Engineer: The target is the chemotaxis histidine kinase CheA from Rhodobacterales, possibly just one domain of it: MIEHQKDLSYDDRIAQVRKRFIHTLKDRLDDVLNVVQGEPESSGGETHVRKVHRLLHDMSGNAAMLELDTIEQIVRKGVDIAEHVDTTGADLTQTQITALEAIIQDAHAAAAQLREHYSTL

The starting binder is a nanobody, numbered sequentially rather than by an antibody scheme: QVQLQESGGGLVEAGGSLRLSCLGSGLSASYYAGGWFRQAPGKEREFVASISGSGGETNYADSVKGRFTISRDNAKNTVYLQMSSLKPEDTAVYYCAGHGYPRKLVWGQGTQVTVSS

Backbone model:
């Protein structure tokens, strides 16, 4: 009787999609951190800053679609930094790198809390 | 402001296929994160699929995984939903969604998909 589709909430139905996305967050945050801390270089026709921007923007967009507001809000701060730098044609400054590192660390902490929450669902 | 327009809905037999399109216009349409949701009469809206702005990441509801494919063509500012192996349970109004500023989802007006048995 608990298997009636009509009784499932939206959150129950989307939980597995959210869980799968949340499971990828650690690796994706590690990837963007590696790019932030790496040497500026072109890769696949994009600049270092553009790659940082793209990785953060994709993460933010997927979080938004899955209504994972905490992750979206934290990562959006990094998108704003990278977008600004990318549009000016500059490289990241050390101050901006330090800010991005702090944002990525905050996102890691939020992702860990989400993994814990969604492990009981 | 992003504005979204769905197309491609219609009547199709069970087991058939349809391709929905979502044309984005307005501000930075080329990099909006895109998604599809659906709502049958008397039911809650439900997530169907999403795709990142670059197209590198996709997510699917379990009920459509393996049958539906989301994709995008950023040169045309369009997100697609290719639906295959359609079932009567897929009958719904399909809405595309975009990641708008300041973070709220922006919705299209919807396109009807009806799957007959």
């Amino acid at each position: 009787m608990i298997e009636h589709q009509k009784d499932l909430s939206y959150d129950d139905r989307i939980a597995q999609v959210r869980k799968r996305f949340i499971h990828t967050l650690k690796d994706r945050l590690d990837d963007v951190l590696n790019v932030v801390q790496g040497e500026p270089e072109s890769s696949g026709g994009e600049t270092h800053v553009r790659k940082v921007h793209r990785l953060l923007h994709d993460m933010s967009g997927n979080a938004a679609m899955l209504e994972l507001d905490t992750i979206e809000q934290i990562v959006r701060k990094g998108v704003d930094i990278a977008e600004h730098v990318d549009t000016t044609g500059a490289d990241l400054t050390q101050t901006q790198i330090t800010a991005l590192e702090a944002i990525i660390q905050d996102a890691h902490a939020a992702a860990a809390q989400l993994r814990e929450h969604y492990s009981t669902l | 402001q992003v504005q979204l327009q769905e197309s491609g809905g219609g009547l199709v037999e069970a087991g058939g296929s349809l391709r929905l399109s979502c044309l984005g216009s307005g501000l930075s349409a080329s990099y909006y994160a895109g998604g599809w949701f659906r709502q049958a009469p008397g039911k809650e809206r439900e997530f169907v699929a999403s795709i990142s702005g670059s197209g590198g990441e996709t997510n699917y509801a379990d009920s459509v995984k393996g049958r539906f494919t989301i994709s995008r063509d950023n040169a045309k500012n369009t997100v697609y939903l290719q639906m295959s192996s359609l079932k009567p349970e897929d009958t719904a109004v399909y809405y595309c969604a975009g990641h708008g500023y300041p973070r709220k989802l922006v919705w299209g007006q919807g396109t009807q998909v009806t799957v007959s048995s």

Where does it sit?

Analyst: On a helical face of the target, where Gly61, Asn62, Ala64 and Met65 lie among charged residues such as Arg28, Asp58 and Glu72. The binder's three CDR loops cover this area, while its framework reaches the target's Arg13, Ile14, Val17 and Arg20. Every structure and binding outcome here is a computer prediction, not a measurement.

Engineer: In the binder's CDR2, Asn59 rests on the target's Val17 and hydrogen-bonds to its Asn62. Assess whether Asn59→Arg damages predicted binding.

Analyst: It does, severely. The mutant cannot be placed reliably, so there are no new contacts to read. Arginine may be too long here, and the target's nearby Arg20 and Arg28 could repel it.

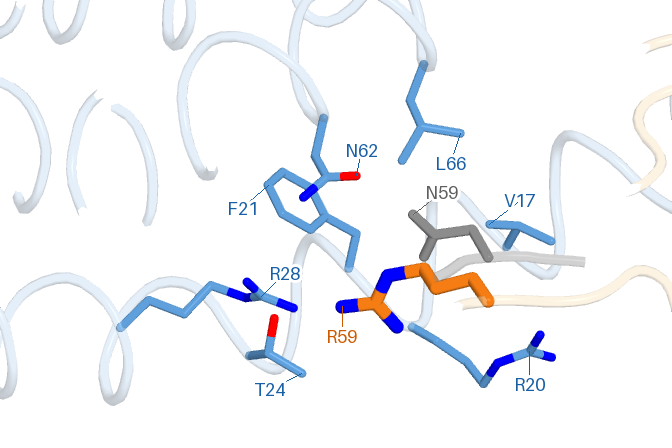
Asn59→Arg near the target's Val17, Arg20, Arg28 and Asn62, with the old side chain gray, the new one orange and target residues blue. Throughout, dashed lines are the polar contacts of just the one model drawn; the discussion ignores those that don't recur across predictions.

Engineer: Arg103 in CDR3 lies against the target's Glu72 and Gln73. What does Arg103→Ser do to binding?

Analyst: Nothing notable; predicted binding holds steady. Serine only grazes those residues, which suggests the arginine's contacts add little at this stage. The starting sequence remains the working design.

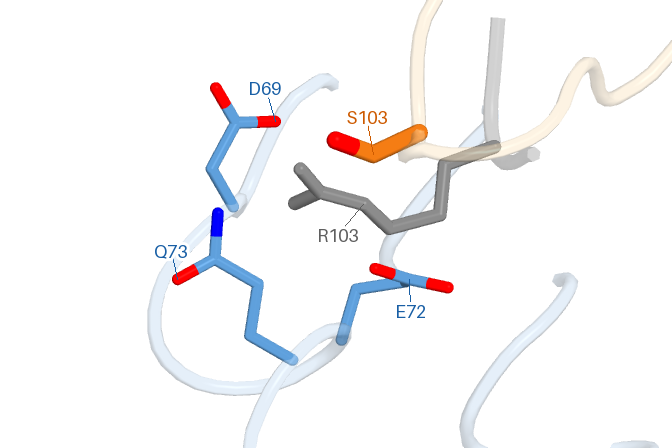
Arg103→Ser beside the target's Glu72 and Gln73.

Engineer: Ser52 in CDR2 sits against the target's Asp58. Is Ser52→Gly expected to be affinity-enhancing or affinity-reducing?

Analyst: Expected to be enhancing. Glycine itself hardly meets the target's Asp58 and Asn62, but the binder's Ser50 and the backbone of its Glu57 both gain hydrogen bonds to that Asn62. Removing the side chain probably lets the loop settle closer. Gly52 joins the working design.

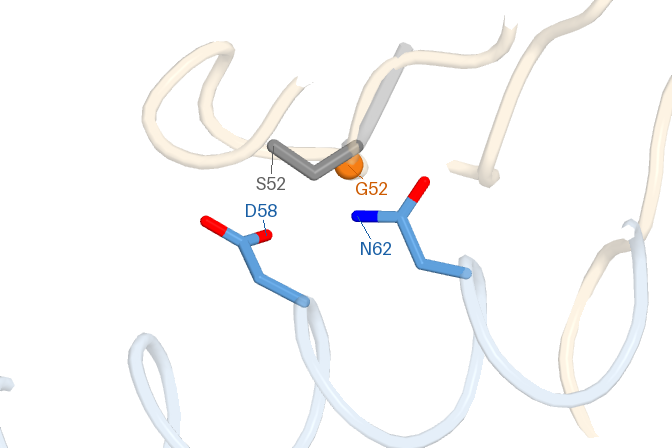
Ser52→Gly with the target's Asp58 and Asn62.

Engineer: His99 in CDR3 contacts the target's Ala64. Does His99→Tyr strengthen the binder's hold?

Analyst: Yes, the prediction is stronger binding. Tyrosine lies across the target's Gly61, Ala64, Glu72 and Arg76, and hydrogen-bonds to the last two. Its ring likely covers the small residues while its hydroxyl reaches polar partners beyond histidine's range. Tyr99 is carried forward.

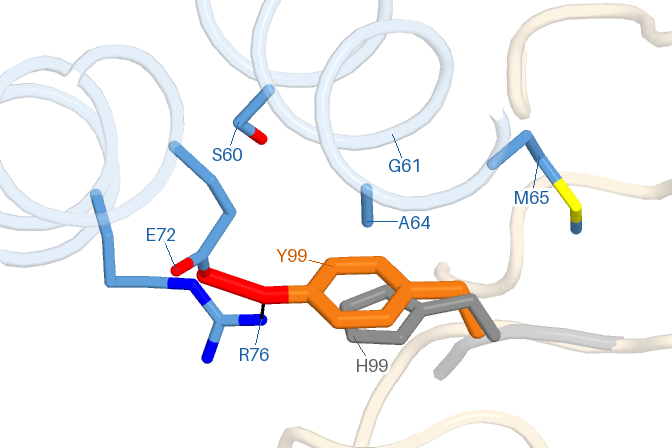
His99→Tyr among the target's Gly61, Ala64, Glu72 and Arg76.

Engineer: The binder's Glu57 in CDR2 forms a salt bridge with the target's Arg28 and a backbone hydrogen bond to its Asn62. Is the Glu57→Arg mutant an improvement over the working design?

Analyst: No, it's a predicted step backward. Arginine still touches Arg28, but now sets positive against positive. Hydrogen bonds from the binder's Ser50 to the target's Asn62, and from its Ser54 to the target's Asp58, also disappear. Repulsion plausibly unsettles the loop.

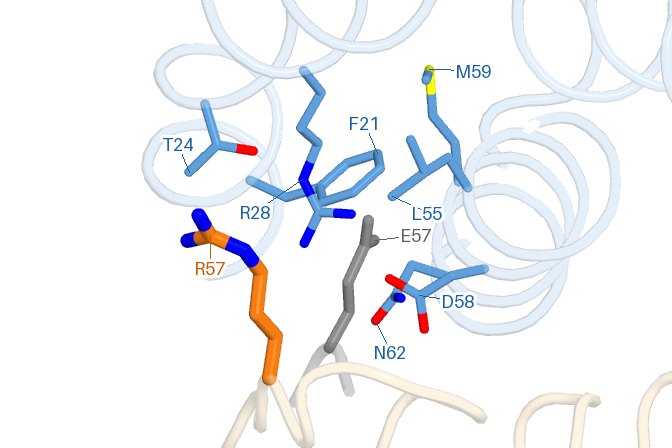
Glu57→Arg near the target's Arg28, Asp58 and Asn62.

Engineer: Ser50 in CDR2 hydrogen-bonds to the target's Asn62 and leans on its Met65. Assess whether Ser50→Gly damages binding.

Analyst: It does; modelled binding suffers. Glycine only brushes Asn62, and the binder's Glu57 loses its backbone bond to that residue too. This serine's hydroxyl appears to earn its space, so the working design keeps it.

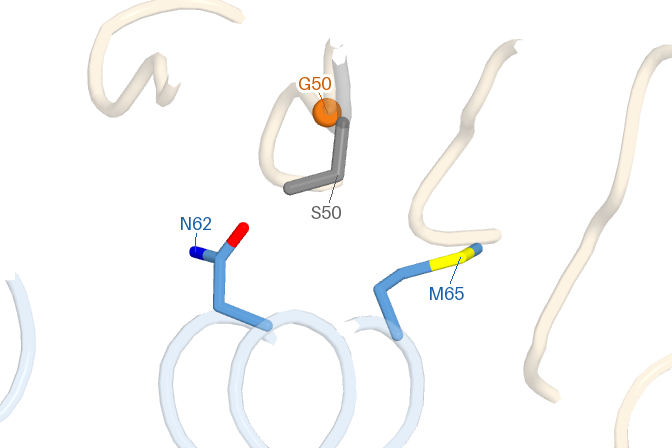
Ser50→Gly beside the target's Asn62 and Met65.

Engineer: Ser54 in CDR2 touches the target's Arg54 and hydrogen-bonds to its Asp58 through both side chain and backbone. What does Ser54→Asp do?

Analyst: It weakens predicted binding. Aspartate gains a salt bridge with the target's Arg54, but gives up both hydrogen bonds and puts a negative charge beside Asp58. The new ion pair apparently cannot cover those costs.

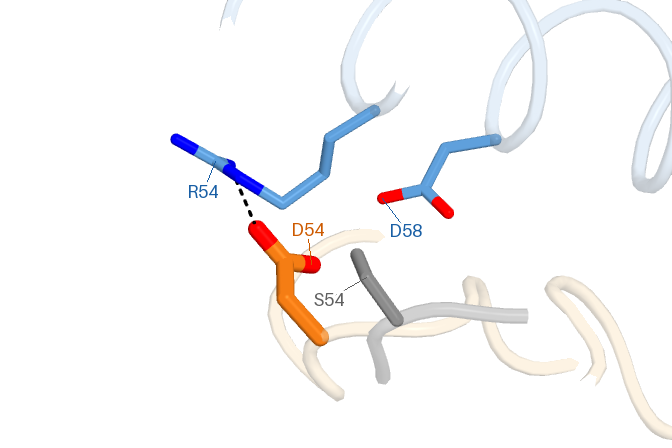
Ser54→Asp with the target's Arg54 and Asp58.

Engineer: Tyr32 in CDR1 only skims the target's His57. Is Tyr32→Asn expected to raise or lower affinity?

Analyst: Expected to do neither. Asparagine is just as marginal there. The binder's Tyr31 gains a hydrogen bond to the target's Arg50, and its Leu105 meets the target's Ala64, without evident benefit. Position 32 seems peripheral, and the tyrosine stays.

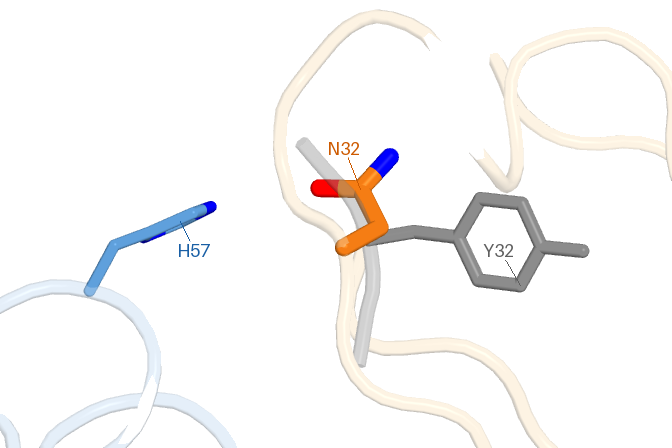
Tyr32→Asn near the target's His57.

Engineer: Ala33 in CDR1 rests on the target's Gly61. Does Ala33→Val tighten the binder's grip?

Analyst: Yes, computed binding strengthens. Valine reaches the target's His57 and Asn62 as well as Gly61. The binder's Phe47 picks up the target's Met65, and its Tyr99 the target's Ser60, although the binder's Ser54 and Glu57 each lose a backbone hydrogen bond. Glycine leaves a hollow on a helix, and valine probably fills this one better. Val33 enters the working design.

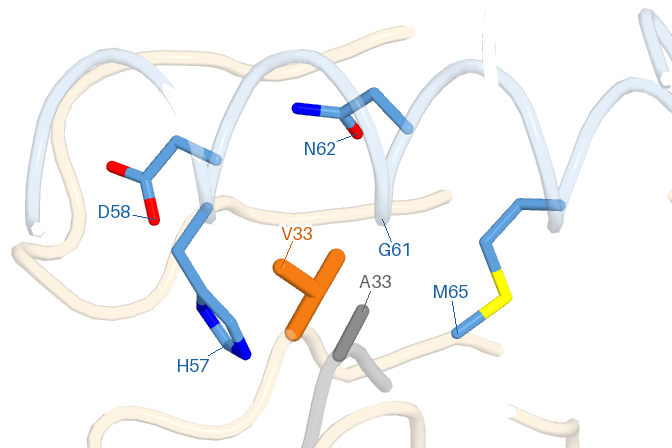
Ala33→Val facing the target's His57, Gly61 and Asn62.

Engineer: The binder's Gly52 makes only faint contact with the target's Asp58 and Asn62. Is Gly52→Lys an improvement on the working design?

Analyst: No, it's predicted to be far worse, and no dependable binding pose emerges. Lysine might seem a natural partner for Asp58, but with glycine also ahead of serine, the likely explanation is a lack of room.

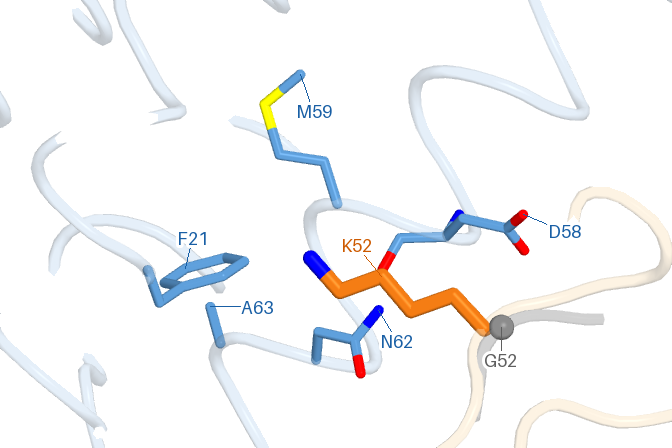
Gly52→Lys overlaid on the earlier design's pose, near the target's Asp58, Met59 and Asn62.

Engineer: The binder's Ser50 still bonds to the target's Asn62 and touches its Met65. Assess whether Ser50→Asp harms binding.

Analyst: It does; predicted binding drops sharply, and the mutant's placement is uncertain. Aspartate would probably bury a charge against methionine in a tight space. Together with the glycine mutant, that points to a small, neutral hydrogen-bonding side chain.

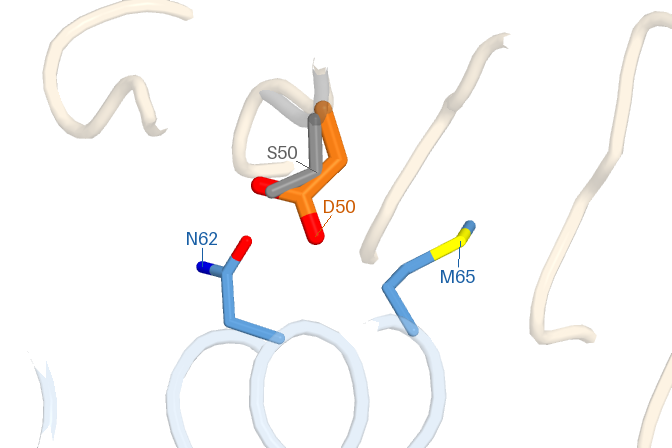
Ser50→Asp superimposed on the earlier design's pose, beside the target's Asn62 and Met65.

Engineer: Tyr31 in CDR1 makes a backbone hydrogen bond to the target's His57. What does Tyr31→Asp do to binding?

Analyst: Very little in the prediction. Aspartate keeps that bond, which needs no particular side chain, and the binder's Glu57 gains contact with the target's Asn62. The working design is unchanged.

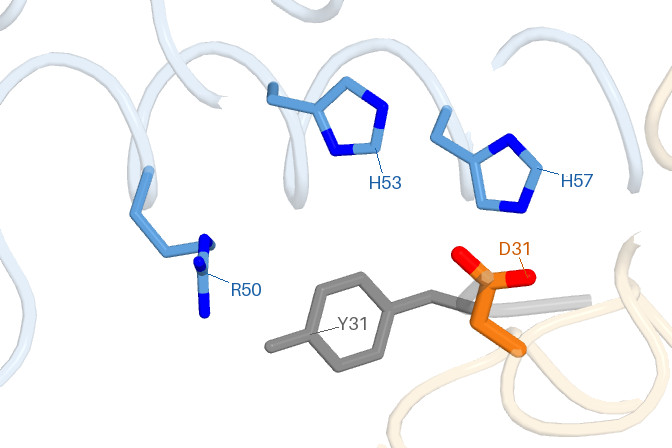
Tyr31→Asp near the target's Arg50, His53 and His57.

Engineer: The binder's Glu57 pairs with the target's Arg28, but also lies near the like-charged Asp58. Is Glu57→Phe expected to enhance or reduce affinity?

Analyst: Neither; it's expected to stay level. The ring nestles against the target's Phe21, Arg28, Asp58, Met59 and Asn62. Broader packing and relief from Asp58 may offset the lost salt bridge. So that bridge is replaceable, and the arginine mutant's trouble was more likely its positive charge. Glu57 stays.

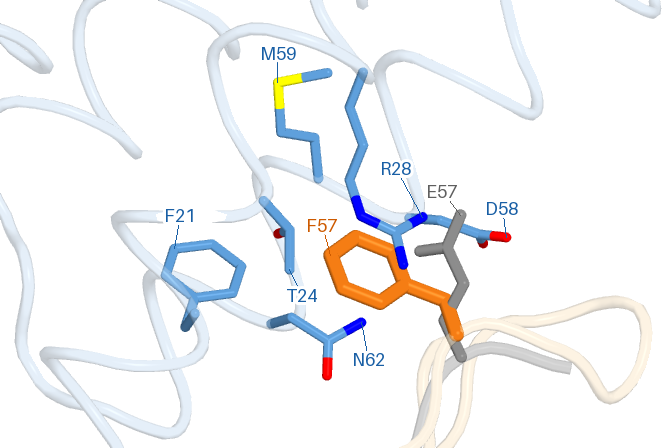
Glu57→Phe among the target's Phe21, Arg28, Asp58, Met59 and Asn62.

Engineer: Gly34 in CDR1 scarcely reaches the target's Met65. Does Gly34→Tyr strengthen binding?

Analyst: No, modelled binding stays roughly where it was. Despite its size, tyrosine makes no more of Met65, and the binder's Val33 loses contact with the target's His57. The ring may point away from the interface. It isn't adopted.

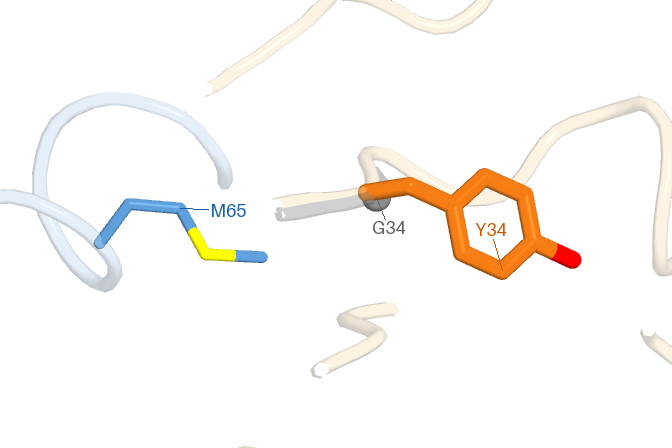
Gly34→Tyr with the target's Met65.

Engineer: The binder's Tyr31 has its backbone bond to the target's His57. Is the Tyr31→Gln mutant better than the working design?

Analyst: No, it's predicted to be on par. Glutamine keeps only a glancing contact with His57, so even the backbone bond seems dispensable. Tyr31 remains.

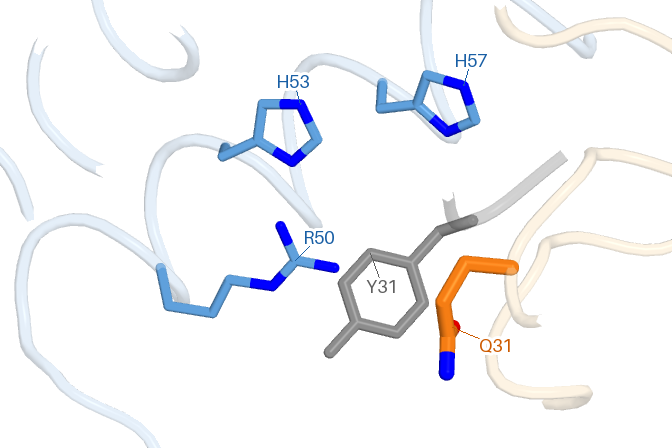
Tyr31→Gln beside the target's Arg50, His53 and His57.

Engineer: The binder's Tyr99 now covers the target's Ser60, Gly61, Ala64 and Glu72, with a hydrogen bond to Glu72. Assess whether Tyr99→Ile damages binding.

Analyst: It does, by a large predicted margin. Isoleucine contacts only the target's Gly61 and Met65. The binder's Phe47 leaves the target's Val17 and Met65, and its Arg103 loses a salt bridge it has acquired with the target's Glu83. Fresh contacts, from the binder's Phe47 to the target's Tyr10 and its Tyr101 to Glu83, don't compensate. Hydrophobicity alone looks insufficient; tyrosine's flat ring and polar tip probably matter.

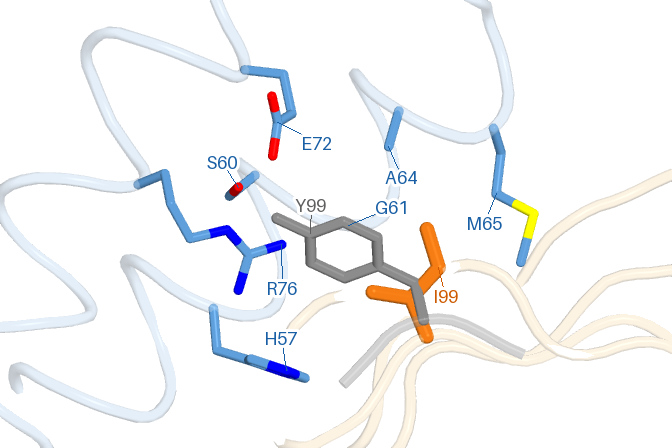
Tyr99→Ile among the target's Ser60, Gly61, Ala64, Met65 and Glu72.

Engineer: Back at the binder's Tyr31, with its backbone bonded to the target's His57, what does Tyr31→Thr do?

Analyst: Predicted binding holds steady. Threonine only brushes His57, while the binder's Glu57 gains contact with the target's Asn62. With aromatic, acidic and neutral polar residues all comparable, this looks like a permissive edge position. The working design stands.

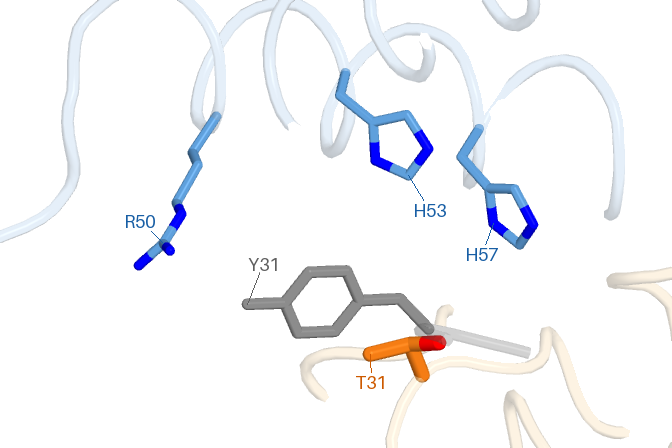
Tyr31→Thr near the target's Arg50, His53 and His57.

Engineer: The binder's Val33 fits against the target's His57, Gly61 and Asn62. Is Val33→Glu expected to be affinity-enhancing or affinity-reducing?

Analyst: Expected to be strongly reducing. Glutamate hydrogen-bonds to His57 and still touches Gly61, but loses Asn62 and brings its charge close to the target's Asp58. The binder's Phe47 also slips off the target's Met65. This hollow seems to prefer compact, nonpolar filling.

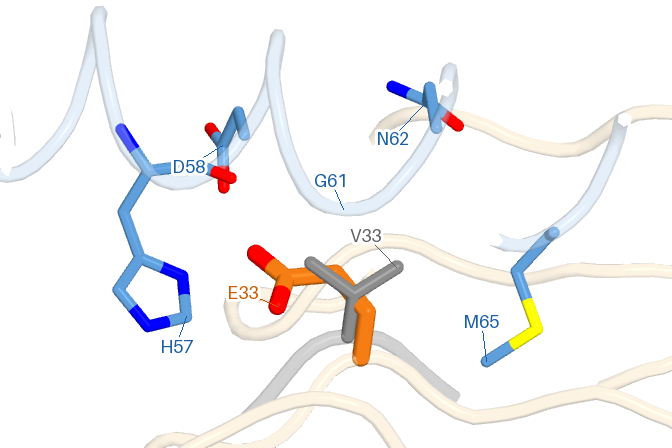
Val33→Glu facing the target's His57, Asp58, Gly61 and Asn62.

Engineer: Gly35 in CDR1 is just within reach of the target's Met65. Does Gly35→Asn strengthen the binder's hold?

Analyst: No, predicted binding gets much weaker, with no trustworthy pose to inspect. Glycine's faint contact doesn't explain this. Asparagine might crowd Met65 or disturb the nanobody's own packing.

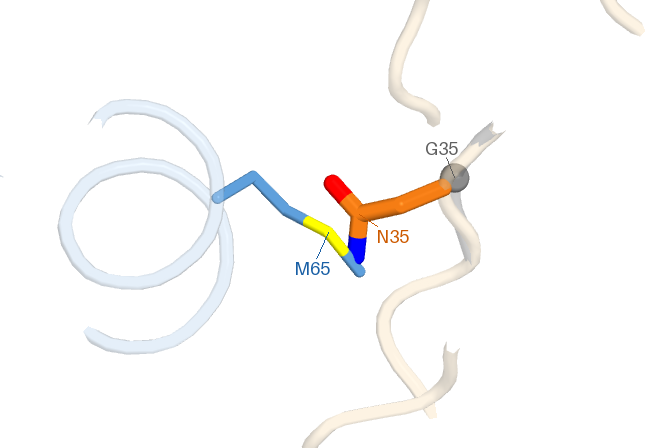
Gly35→Asn laid over the earlier design's pose, next to the target's Met65.

Engineer: Which design comes out best overall?

Analyst: The one combining Ser52→Gly, His99→Tyr and Ala33→Val. It is predicted to bind far better than the start, and its interface is modelled with confidence. Its sequence is: QVQLQESGGGLVEAGGSLRLSCLGSGLSASYYVGGWFRQAPGKEREFVASIGGSGGETNYADSVKGRFTISRDNAKNTVYLQMSSLKPEDTAVYYCAGYGYPRKLVWGQGTQVTVSS

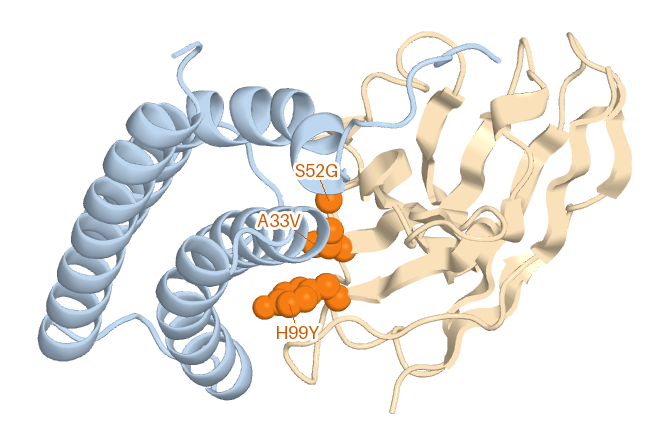
The whole final complex, with the target pale blue, the binder pale orange and side chains that differ from the start shown as orange spheres.

Engineer: What does this target want from a binder?

Analyst: The predictions favor a close fit around the target's Gly61, Asn62, Ala64 and Met65. On the binder, that means compact, nonpolar valine at 33 and tyrosine at 99, reaching across to the target's Glu72. It also means neutral serine at 50 and asparagine at 59 to hydrogen-bond with the target's Asn62, serine at 54, and glycine at 52 and 35.

The binder's Phe37, Phe47, Ala97 and Leu105 surround the target's Met65, while its Glu46 and Asp62 pair with the target's Arg13 and Arg20. No mutant tests those residues, so their importance is inferred from contacts alone. Binder positions 31, 32 and 34 appear tolerant, and 57 accepts glutamate or phenylalanine. Position 103 tolerates serine in the starting design, though its final salt bridges to the target's Asp80 and Glu83 are untested.

The predictions argue against arginine at binder positions 57 and 59, near the target's arginines, and against acids at 33 and 54, near its Asp58. They also disfavor aspartate or glycine at 50, isoleucine at 99, and added bulk at 35 or 52. A new salt bridge or hydrogen bond is no assurance of better predicted binding when it costs fit or brings like charges together.